Nanobody design against the resolvase RusA

The target was RusA, a prophage-encoded Holliday junction resolvase from Carboxydocella, and the sequence used may be one domain of it. All structures and binding outcomes here were computed, and none was measured.

Target sequence: MSCGKEVFEFVVPGRPVPAVRMTQRGKFVKERAQQYLAYKEAVAWYAVRAGVRRINGPVAVEIIIHLADKKAGDWDNYGKAITDALNKVAYKDDRQIVDGRVIKRLCDKGEERAEVRIWKVEEVEQCG

Starting nanobody: EVQLVESGGGLVQAGGSLRLSCVASGITVSTSSLAWYRQPPGNERDWVATIAPYVELYADSVKGRFTVSRDNAKNTLYLQMNSLEPEDTATYYCWDLDSRIWGQGTLVTVSS

Predicted starting complex, target first:
């Protein structure tokens, strides 16, 4: 059996941090910016530790966000934090992502994490 | 061109301390994501610690004993290793995330 996709997968421990958005006035809270930047640095490192390599061409991503409370932010901002962090790690640019899925799930305190799967999209690959 | 040069390895008694240095060129340590790895004899390279502008991360096996730091004026990354154990014996490498460049390594031997 030689047919299959190489799937990179890894876990980012700790409470996921959503991408920081500008307010109506364009202001940016310094503390939230630092939390966001630190989270992106952690995501990049856990990806590298898991052996994630840069993919050339179109990419698919699946992200499962585990949060212990119902006050969590929008699902797409959690996805954006991770996909931005993986620029130059899993791909040159997140524009390579042609298929993305972000799922929010409720979890117990202490089990907060992000689970990430990344793979190359192959339209012409055939098994057989 | 990115270059990383480790130094400070040697023979040390269990319970002792040692500080490793990694001098960088071609990158700016203060704004880089850098790591220490180690390769025990006959084993794979294992992650030890990471320092980046906003985060420091440690492997569970070294947490509380090892401290990563940097000296921006010297463009140098450090690994302070305390309470050394024989299982800490390894060749230690520094590594830059963006360039994916490894240093050549420095050998640490911890004798009982």
């Amino acid at each position: 059996m030689s047919c299959g996709k190489e799937v990179f997968e890894f876990v980012v421990p700790g409470r996921p941090v959503p991408a920081v958005r500008m307010t109506q006035r364009g202001k940016f809270v310094k503390e939230r910016a630092q939390q966001y930047l630190a989270y992106k640095e952690a995501v990049a490192w856990y990806a590298v530790r898991a052996g994630v390599r840069r993919i050339n061409g179109p990419v698919a991503v699946e992200i499962i966000i585990h949060l212990a409370d119902k006050k969590a932010g929008d699902w797409d901002n959690y996805g954006k934090a991770i996909t931005d962090a993986l620029n130059k790690v899993a791909y040159k640019d997140d524009r390579q992502i042609v298929d993305g899925r972000v799922i929010k799930r409720l979890c117990d305190k202490g089990e907060e994490r992000a689970e990430v799967r990344i793979w190359k999209v192959e339209e012409v690959e055939q098994c057989g | 061109e990115v270059q990383l040069v480790e130094s400070g390895g040697g023979l040390v008694q269990a319970g002792g301390s040692l500080r490793l240095s990694c001098v960088a060129s071609g990158i700016t340590v203060s704004t880089s994501s850098l790591a220490w790895y180690r390769q025990p004899p006959g084993n794979e390279r294992d992650w030890v610690a990471t320092i980046a502008p906003y985060v420091e991360l440690y492997a569970d096996s070294v947490k509380g004993r090892f401290t990563v730091s940097r000296d921006n004026a010297k463009n140098t990354l450090y690994l302070q290793m305390n309470s050394l154990e024989p299982e800490d014996t390894a060749t230690y490498y520094c590594w830059d995330l963006d360039s994916r460049i490894w240093g050549q390594g420095t050998l640490v031997t911890v004798s009982s």

The starting design sat against a target helix. The binder's Ala35 (CDR1), Tyr37 (framework), Thr50 and Leu57 (CDR2), and Trp95 and Leu97 (CDR3) surrounded the target's Trp45. Further along the helix, the target's Glu41 met the CDR2 residues Ala52, Tyr54 and Val55, while framework Trp47 rested on the target's Arg49. Numbering is sequential along each chain, with no antibody scheme. Each step modified the current lead, the best design so far, and was compared with it.

1. Ala35Glu + Thr50Trp greatly reduced predicted binding. Glu35 hydrogen-bonded to the target's Trp45, and Trp50 reached both Trp45 and Glu41. However, the binder's Trp47 lost the target's Arg49, and its Trp95 lost Trp45. The larger side chains may have displaced their neighbours, and the starting design was kept.

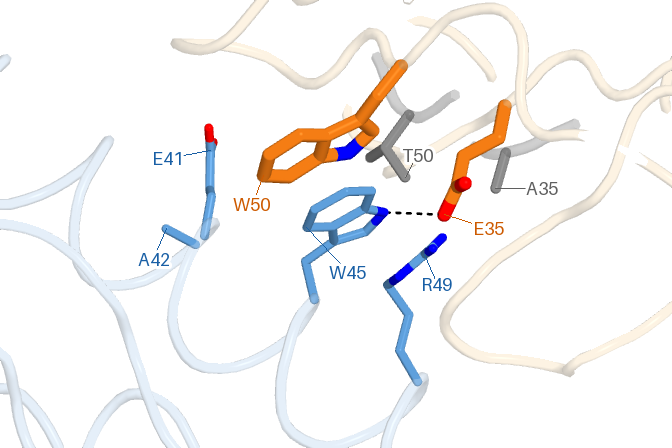
Thr50Trp and Ala35Glu near the target's Glu41, Trp45 and Arg49, with old side chains gray, new ones orange and target residues blue. Here and below, any dashes link polar atoms that lie close in one sampled model; the text follows the consensus of the predictions, so the two can differ.

2. Ala52Ser + Tyr54His + Asp98Tyr + Arg100Gln came out ahead in the prediction and became the current lead. Ser52 and His54 added hydrogen bonds to the target's Glu41, whose carboxylate is a good acceptor, and His54 also bonded to Gln34. In CDR3, Tyr98 lay against the target's Lys88, where Asp98 had no lasting contact, and Gln100 removed a positive charge near the target's Arg53. Any of these could have helped.

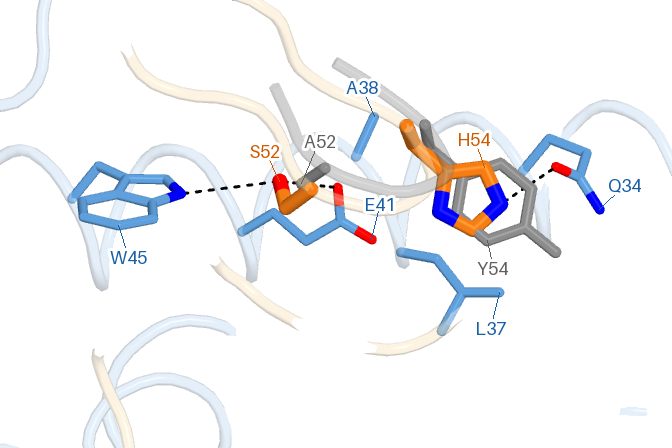
Tyr54His and Ala52Ser with the target's Gln34, Ala38 and Glu41.

3. Pro53Leu + Leu97Arg was disfavored by the calculation. In CDR2, Leu53 only grazed the target's Glu41, on which proline had rested, and neighbouring Ser52 lost its packing there too. Arg97 kept the target's Trp45 but gave up Val48, a nonpolar partner probably better served by leucine.

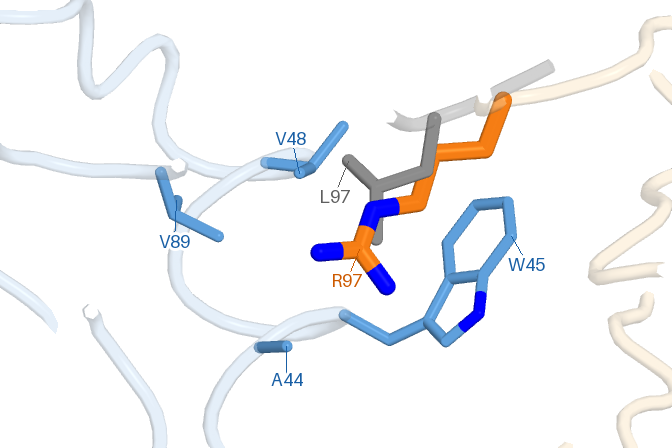
Leu97Arg beside the target's Trp45 and Val48.

4. With Ser52Lys, the modelled interaction got much weaker, and no reliable binding position emerged. Serine had hydrogen-bonded to the target's Glu41 at close range. Lysine offered a complementary charge but was probably too long for the space.

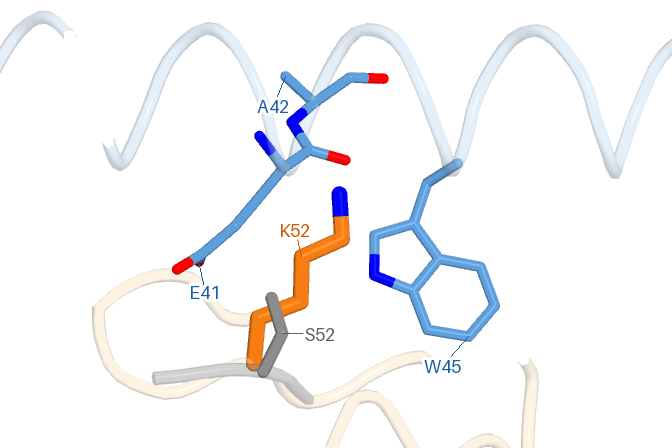
Ser52Lys laid onto the earlier design's pose, near the target's Glu41 and Trp45.

5. Ile51Phe + Pro53Ser + Leu97Ala + Tyr98Arg fell far behind in the prediction. The complex was too uncertain to read. Alanine shortened the side chain that had covered the target's Trp45 and Val48, and arginine put a positive charge where tyrosine had met Lys88. Either could have hurt, as could the two CDR2 changes.

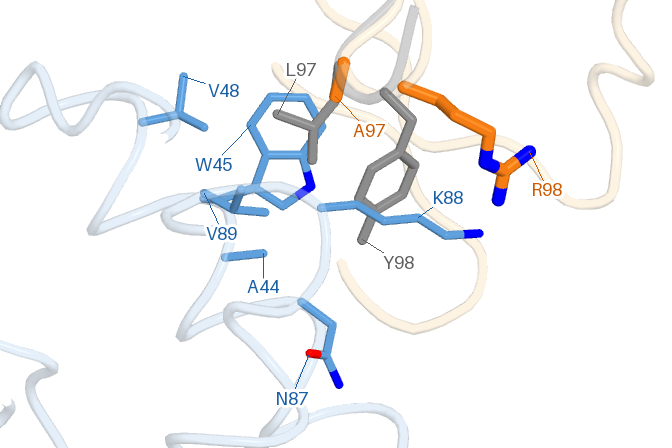
Tyr98Arg and Leu97Ala laid onto the earlier design's pose, near the target's Trp45, Val48 and Lys88.

6. Val55Leu improved predicted binding and was carried forward. Leucine kept the backbone hydrogen bond to the target's Glu41 and shifted its packing from Ala38 to Ala42, while the binder's Tyr37 and Trp47 gained contact with Trp45. The longer nonpolar side chain may have fitted better over the flat patch that alanines leave on a helix.

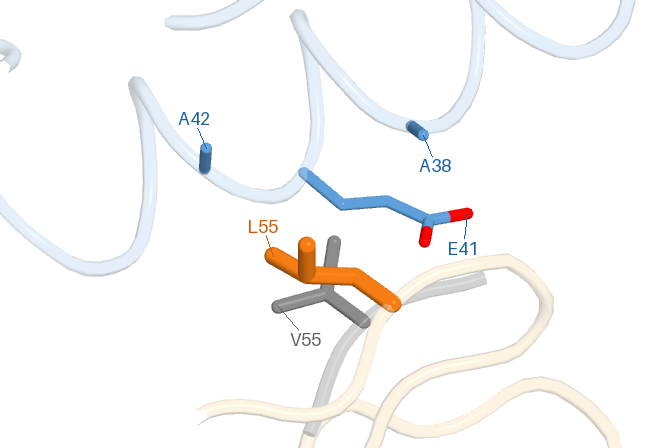
Val55Leu against the target's Ala38, Glu41 and Ala42.

7. Ala35Tyr + Ser52Ala + Pro53Arg + Leu97Lys was strongly disfavored, and the calculation could not place the binder with confidence. The set removed the serine hydroxyl that had bonded to the target's Glu41, and it introduced charges at two nonpolar contact positions. Its four effects could not be separated.

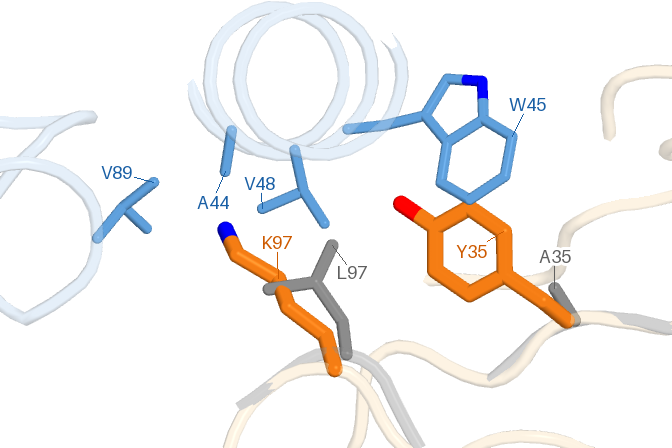
Leu97Lys and Ala35Tyr laid onto the earlier design's pose, near the target's Trp45 and Val48.

8. Ser52Tyr + Leu97Ile made the modelled interaction much weaker. Ile97 kept leucine's contacts with the target's Trp45 and Val48. Tyr52 reached Trp45 but lacked serine's hydrogen bond to Glu41, and the binder's Ala35 and Tyr37 came away from Trp45. Bulk at position 52 was therefore the likelier cause.

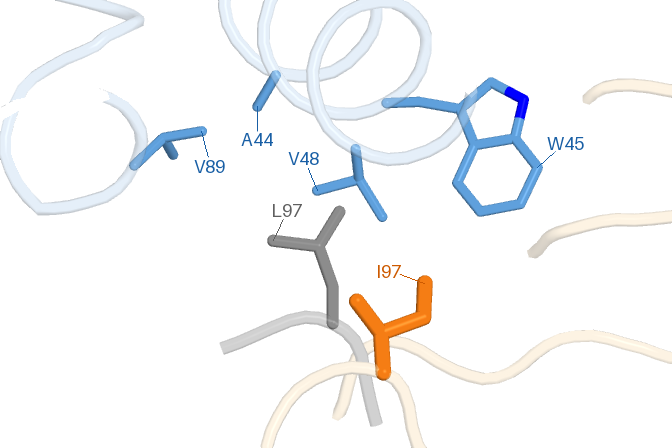
Leu97Ile beside the target's Trp45 and Val48.

9. Leu57Phe left predicted binding essentially unchanged and was not adopted. The ring added the target's Ala42 to leucine's contacts with Trp45 and Tyr46, but the binder's Ala35, Tyr37 and Trp95 all lost Trp45. Gains and losses apparently cancelled.

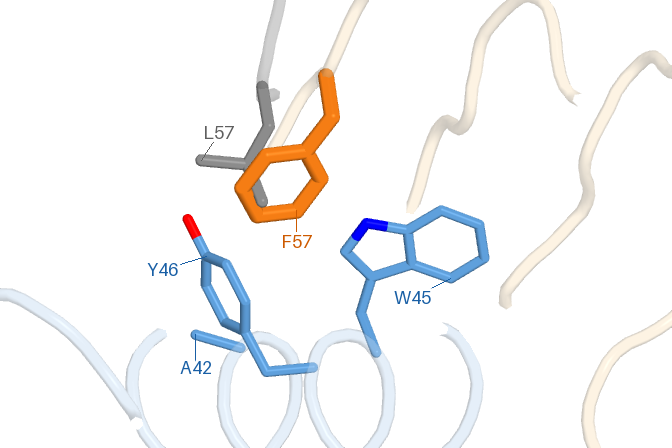
Leu57Phe with the target's Ala42, Trp45 and Tyr46.

10. Ser52Asn sharply reduced predicted binding. Although asparagine can donate hydrogen bonds, it only brushed the target's Glu41 and Trp45. The binder's Pro53 also lost its packing on Glu41, and His54 lost its backbone bond there. Even a modest enlargement seemed to unseat the loop.

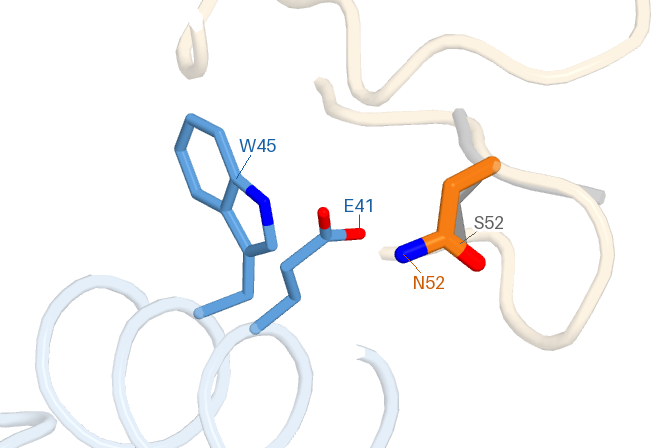
Ser52Asn near the target's Glu41 and Trp45, with the old binder laid onto the new pose.

11. Ala35Tyr + Leu57Phe was favored by the calculation and became the current lead. Tyr35 spanned the target's Trp45 and Val48, whereas alanine had reached only Trp45, and Phe57 traded Tyr46 for Ala42. The binder's Thr50 gained a hydrogen bond to Trp45, and its Leu97 moved from Trp45 to Val89. Since Phe57 alone had made no difference, the gain probably came from Tyr35 or from the pairing.

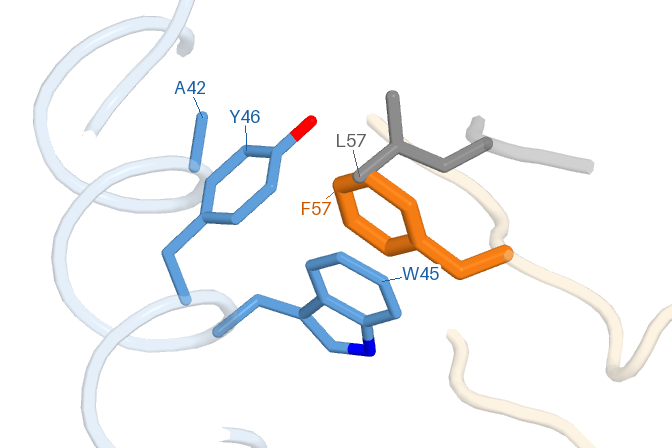
Leu57Phe beside the target's Ala42, Trp45 and Tyr46.

12. Tyr35Asp + Pro53Lys + Leu97Phe + Tyr98Phe came out far behind in the prediction, with no dependable pose. Aspartate replaced the ring covering the target's Trp45 and Val48 with a short, charged group. That was a plausible cost, though the other three substitutions also altered contact positions.

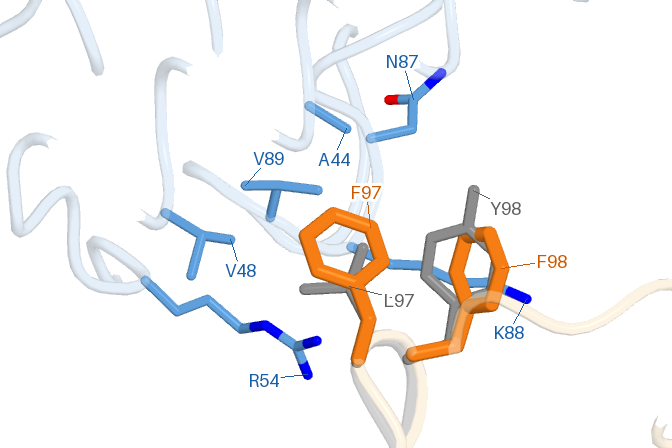
Leu97Phe and Tyr98Phe laid onto the earlier design's pose, near the target's Arg54, Lys88 and Val89.

13. For Pro53Leu + Leu55Ile + Leu97Tyr + Tyr98Phe, predicted binding was greatly reduced and the binder's position was unresolved. Losing proline may have loosened CDR2 beside the target's Glu41, or Tyr97 may have been too large next to Val89. There were no trustworthy contacts to settle the question.

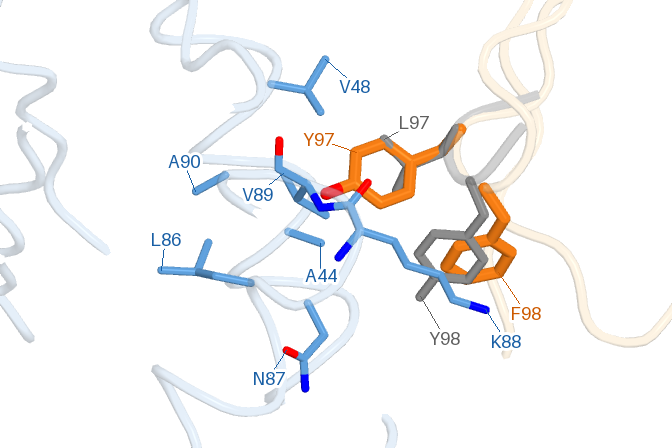
Leu97Tyr and Tyr98Phe laid onto the earlier design's pose, near the target's Lys88 and Val89.

14. The calculation strongly disfavored Tyr35His + Thr50Val + Pro53His + Leu97Phe and gave no credible complex. Valine resembles threonine in shape but lacks the hydroxyl for a hydrogen bond to the target's Trp45, and histidine offers less surface than tyrosine. The changes at 53 and 97 may also have contributed.

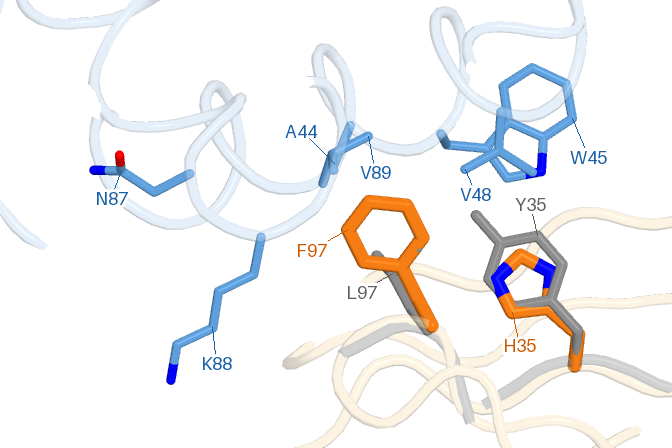
Leu97Phe and Tyr35His laid onto the earlier design's pose, near the target's Trp45, Val48 and Val89.

15. Tyr35Thr weakened the modelled interaction. Threonine made no steady contact where tyrosine had covered the target's Trp45 and Val48, and the binder's Thr50 lost its hydrogen bond to Trp45. This suggested that the large ring both filled space and supported a neighbouring interaction.

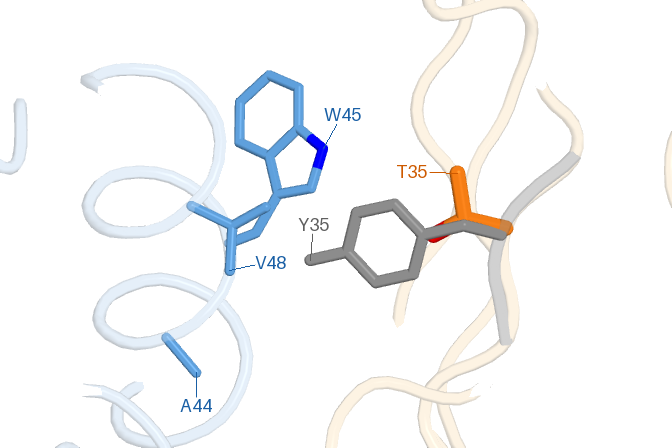
Tyr35Thr near the target's Ala44, Trp45 and Val48.

16. Tyr98Leu caused a large drop in predicted binding and left the pose uncertain. Tyrosine had lain along the target's Lys88 and hydrogen-bonded to Arg54 through a backbone group. A flat aromatic ring can cover a lysine side chain and attract its charge, which leucine probably could not reproduce.

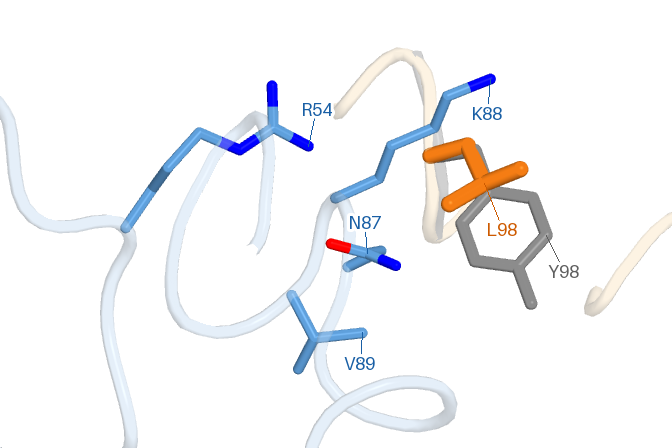
Tyr98Leu laid onto the earlier design's pose, near the target's Arg54 and Lys88.

17. Leu97Arg + Gln100Ser finished far behind in the prediction, without a settled binding position. Gln100 had only skimmed the target's Arg54 and Lys88, so Arg97 was the stronger suspect. It brought a positive charge to the contact with the target's nonpolar Val89, close to Lys88.

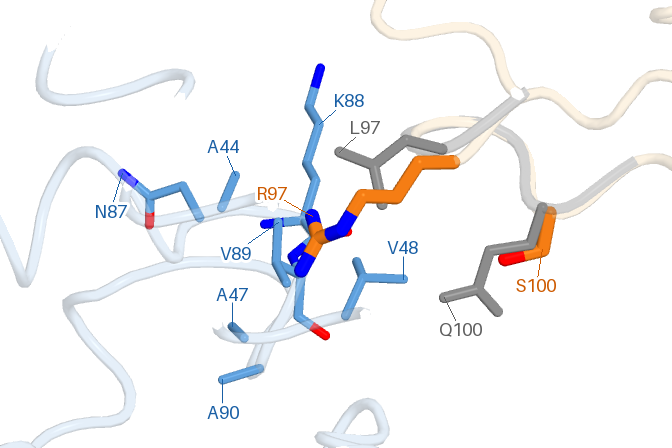
Leu97Arg and Gln100Ser laid onto the earlier design's pose, near the target's Val48, Lys88 and Val89.

18. The modelled interaction got far weaker with Leu55His + Phe57Ile + Leu97Lys + Tyr98Trp, and no convincing pose was found. The set changed both side chains covering the target's Ala42 and put a charge at the Val89 contact. Whether tryptophan alone could have replaced Tyr98 remained unknown.

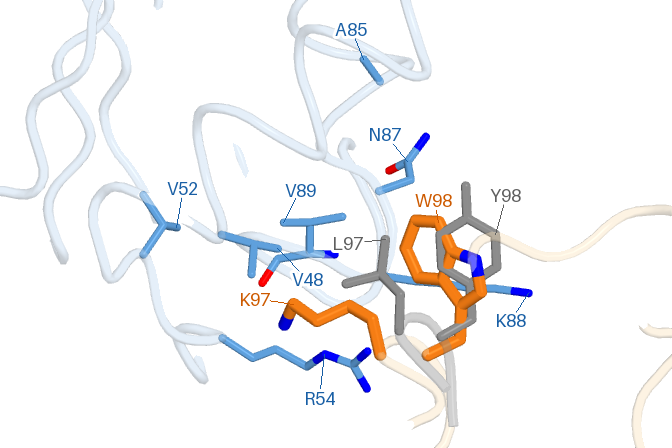
Leu97Lys and Tyr98Trp laid onto the earlier design's pose, near the target's Arg54, Lys88 and Val89.

19. Leu97Ile left predicted binding about the same, and leucine was retained. Isoleucine kept the target's Val89 and added Ala44 and Val48. Either aliphatic side chain seemed to suit this patch, and the extra contacts brought no clear advantage.

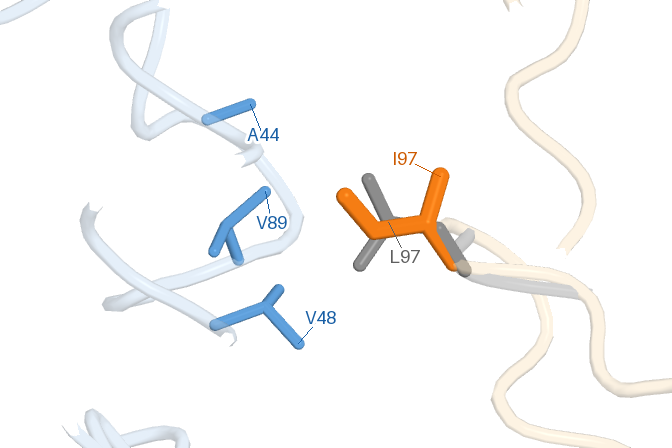
Leu97Ile with the target's Ala44, Val48 and Val89.

The best design overall came from step 11 and carried Ala35Tyr + Ala52Ser + Tyr54His + Val55Leu + Leu57Phe + Asp98Tyr + Arg100Gln. Its predicted binding was far better than the starting design's, and its interface was modelled with confidence.

Final nanobody: EVQLVESGGGLVQAGGSLRLSCVASGITVSTSSLYWYRQPPGNERDWVATISPHLEFYADSVKGRFTVSRDNAKNTLYLQMNSLEPEDTATYYCWDLYSQIWGQGTLVTVSS

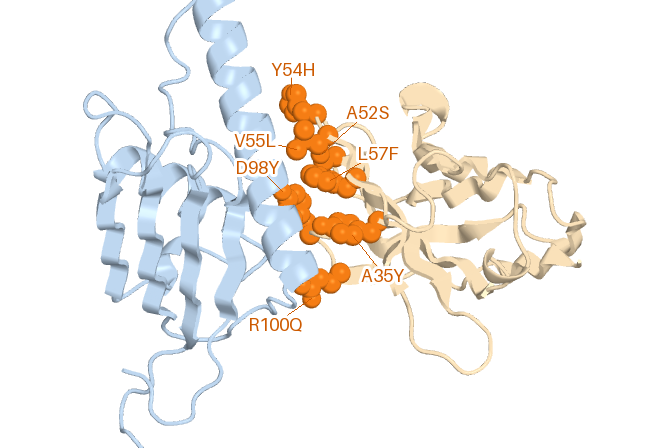
The whole final complex, with the target pale blue, the binder pale orange and the side chains that differ from the start as orange spheres.

For this target, the predictions favor a binder that encloses Trp45 and supplies hydrogen bonds to Glu41. Around the target's Trp45, they favor a large aromatic residue at binder position 35, accompanied in the best design by Trp47, the Thr50 hydroxyl and Phe57. At the target's Glu41, they favor a small residue at 52, with Ser52 and His54 as hydrogen-bond partners, and leucine at 55 extending over Ala42. In CDR3, they favor leucine or isoleucine at 97 against the target's Val89, and tyrosine at 98 along Lys88.

The predictions argue against enlarging position 52, shrinking Tyr35 or replacing the ring at 98 with leucine. Replacing Pro53 and putting a charged or aromatic residue at 97 also look risky, although these were only tested alongside other substitutions.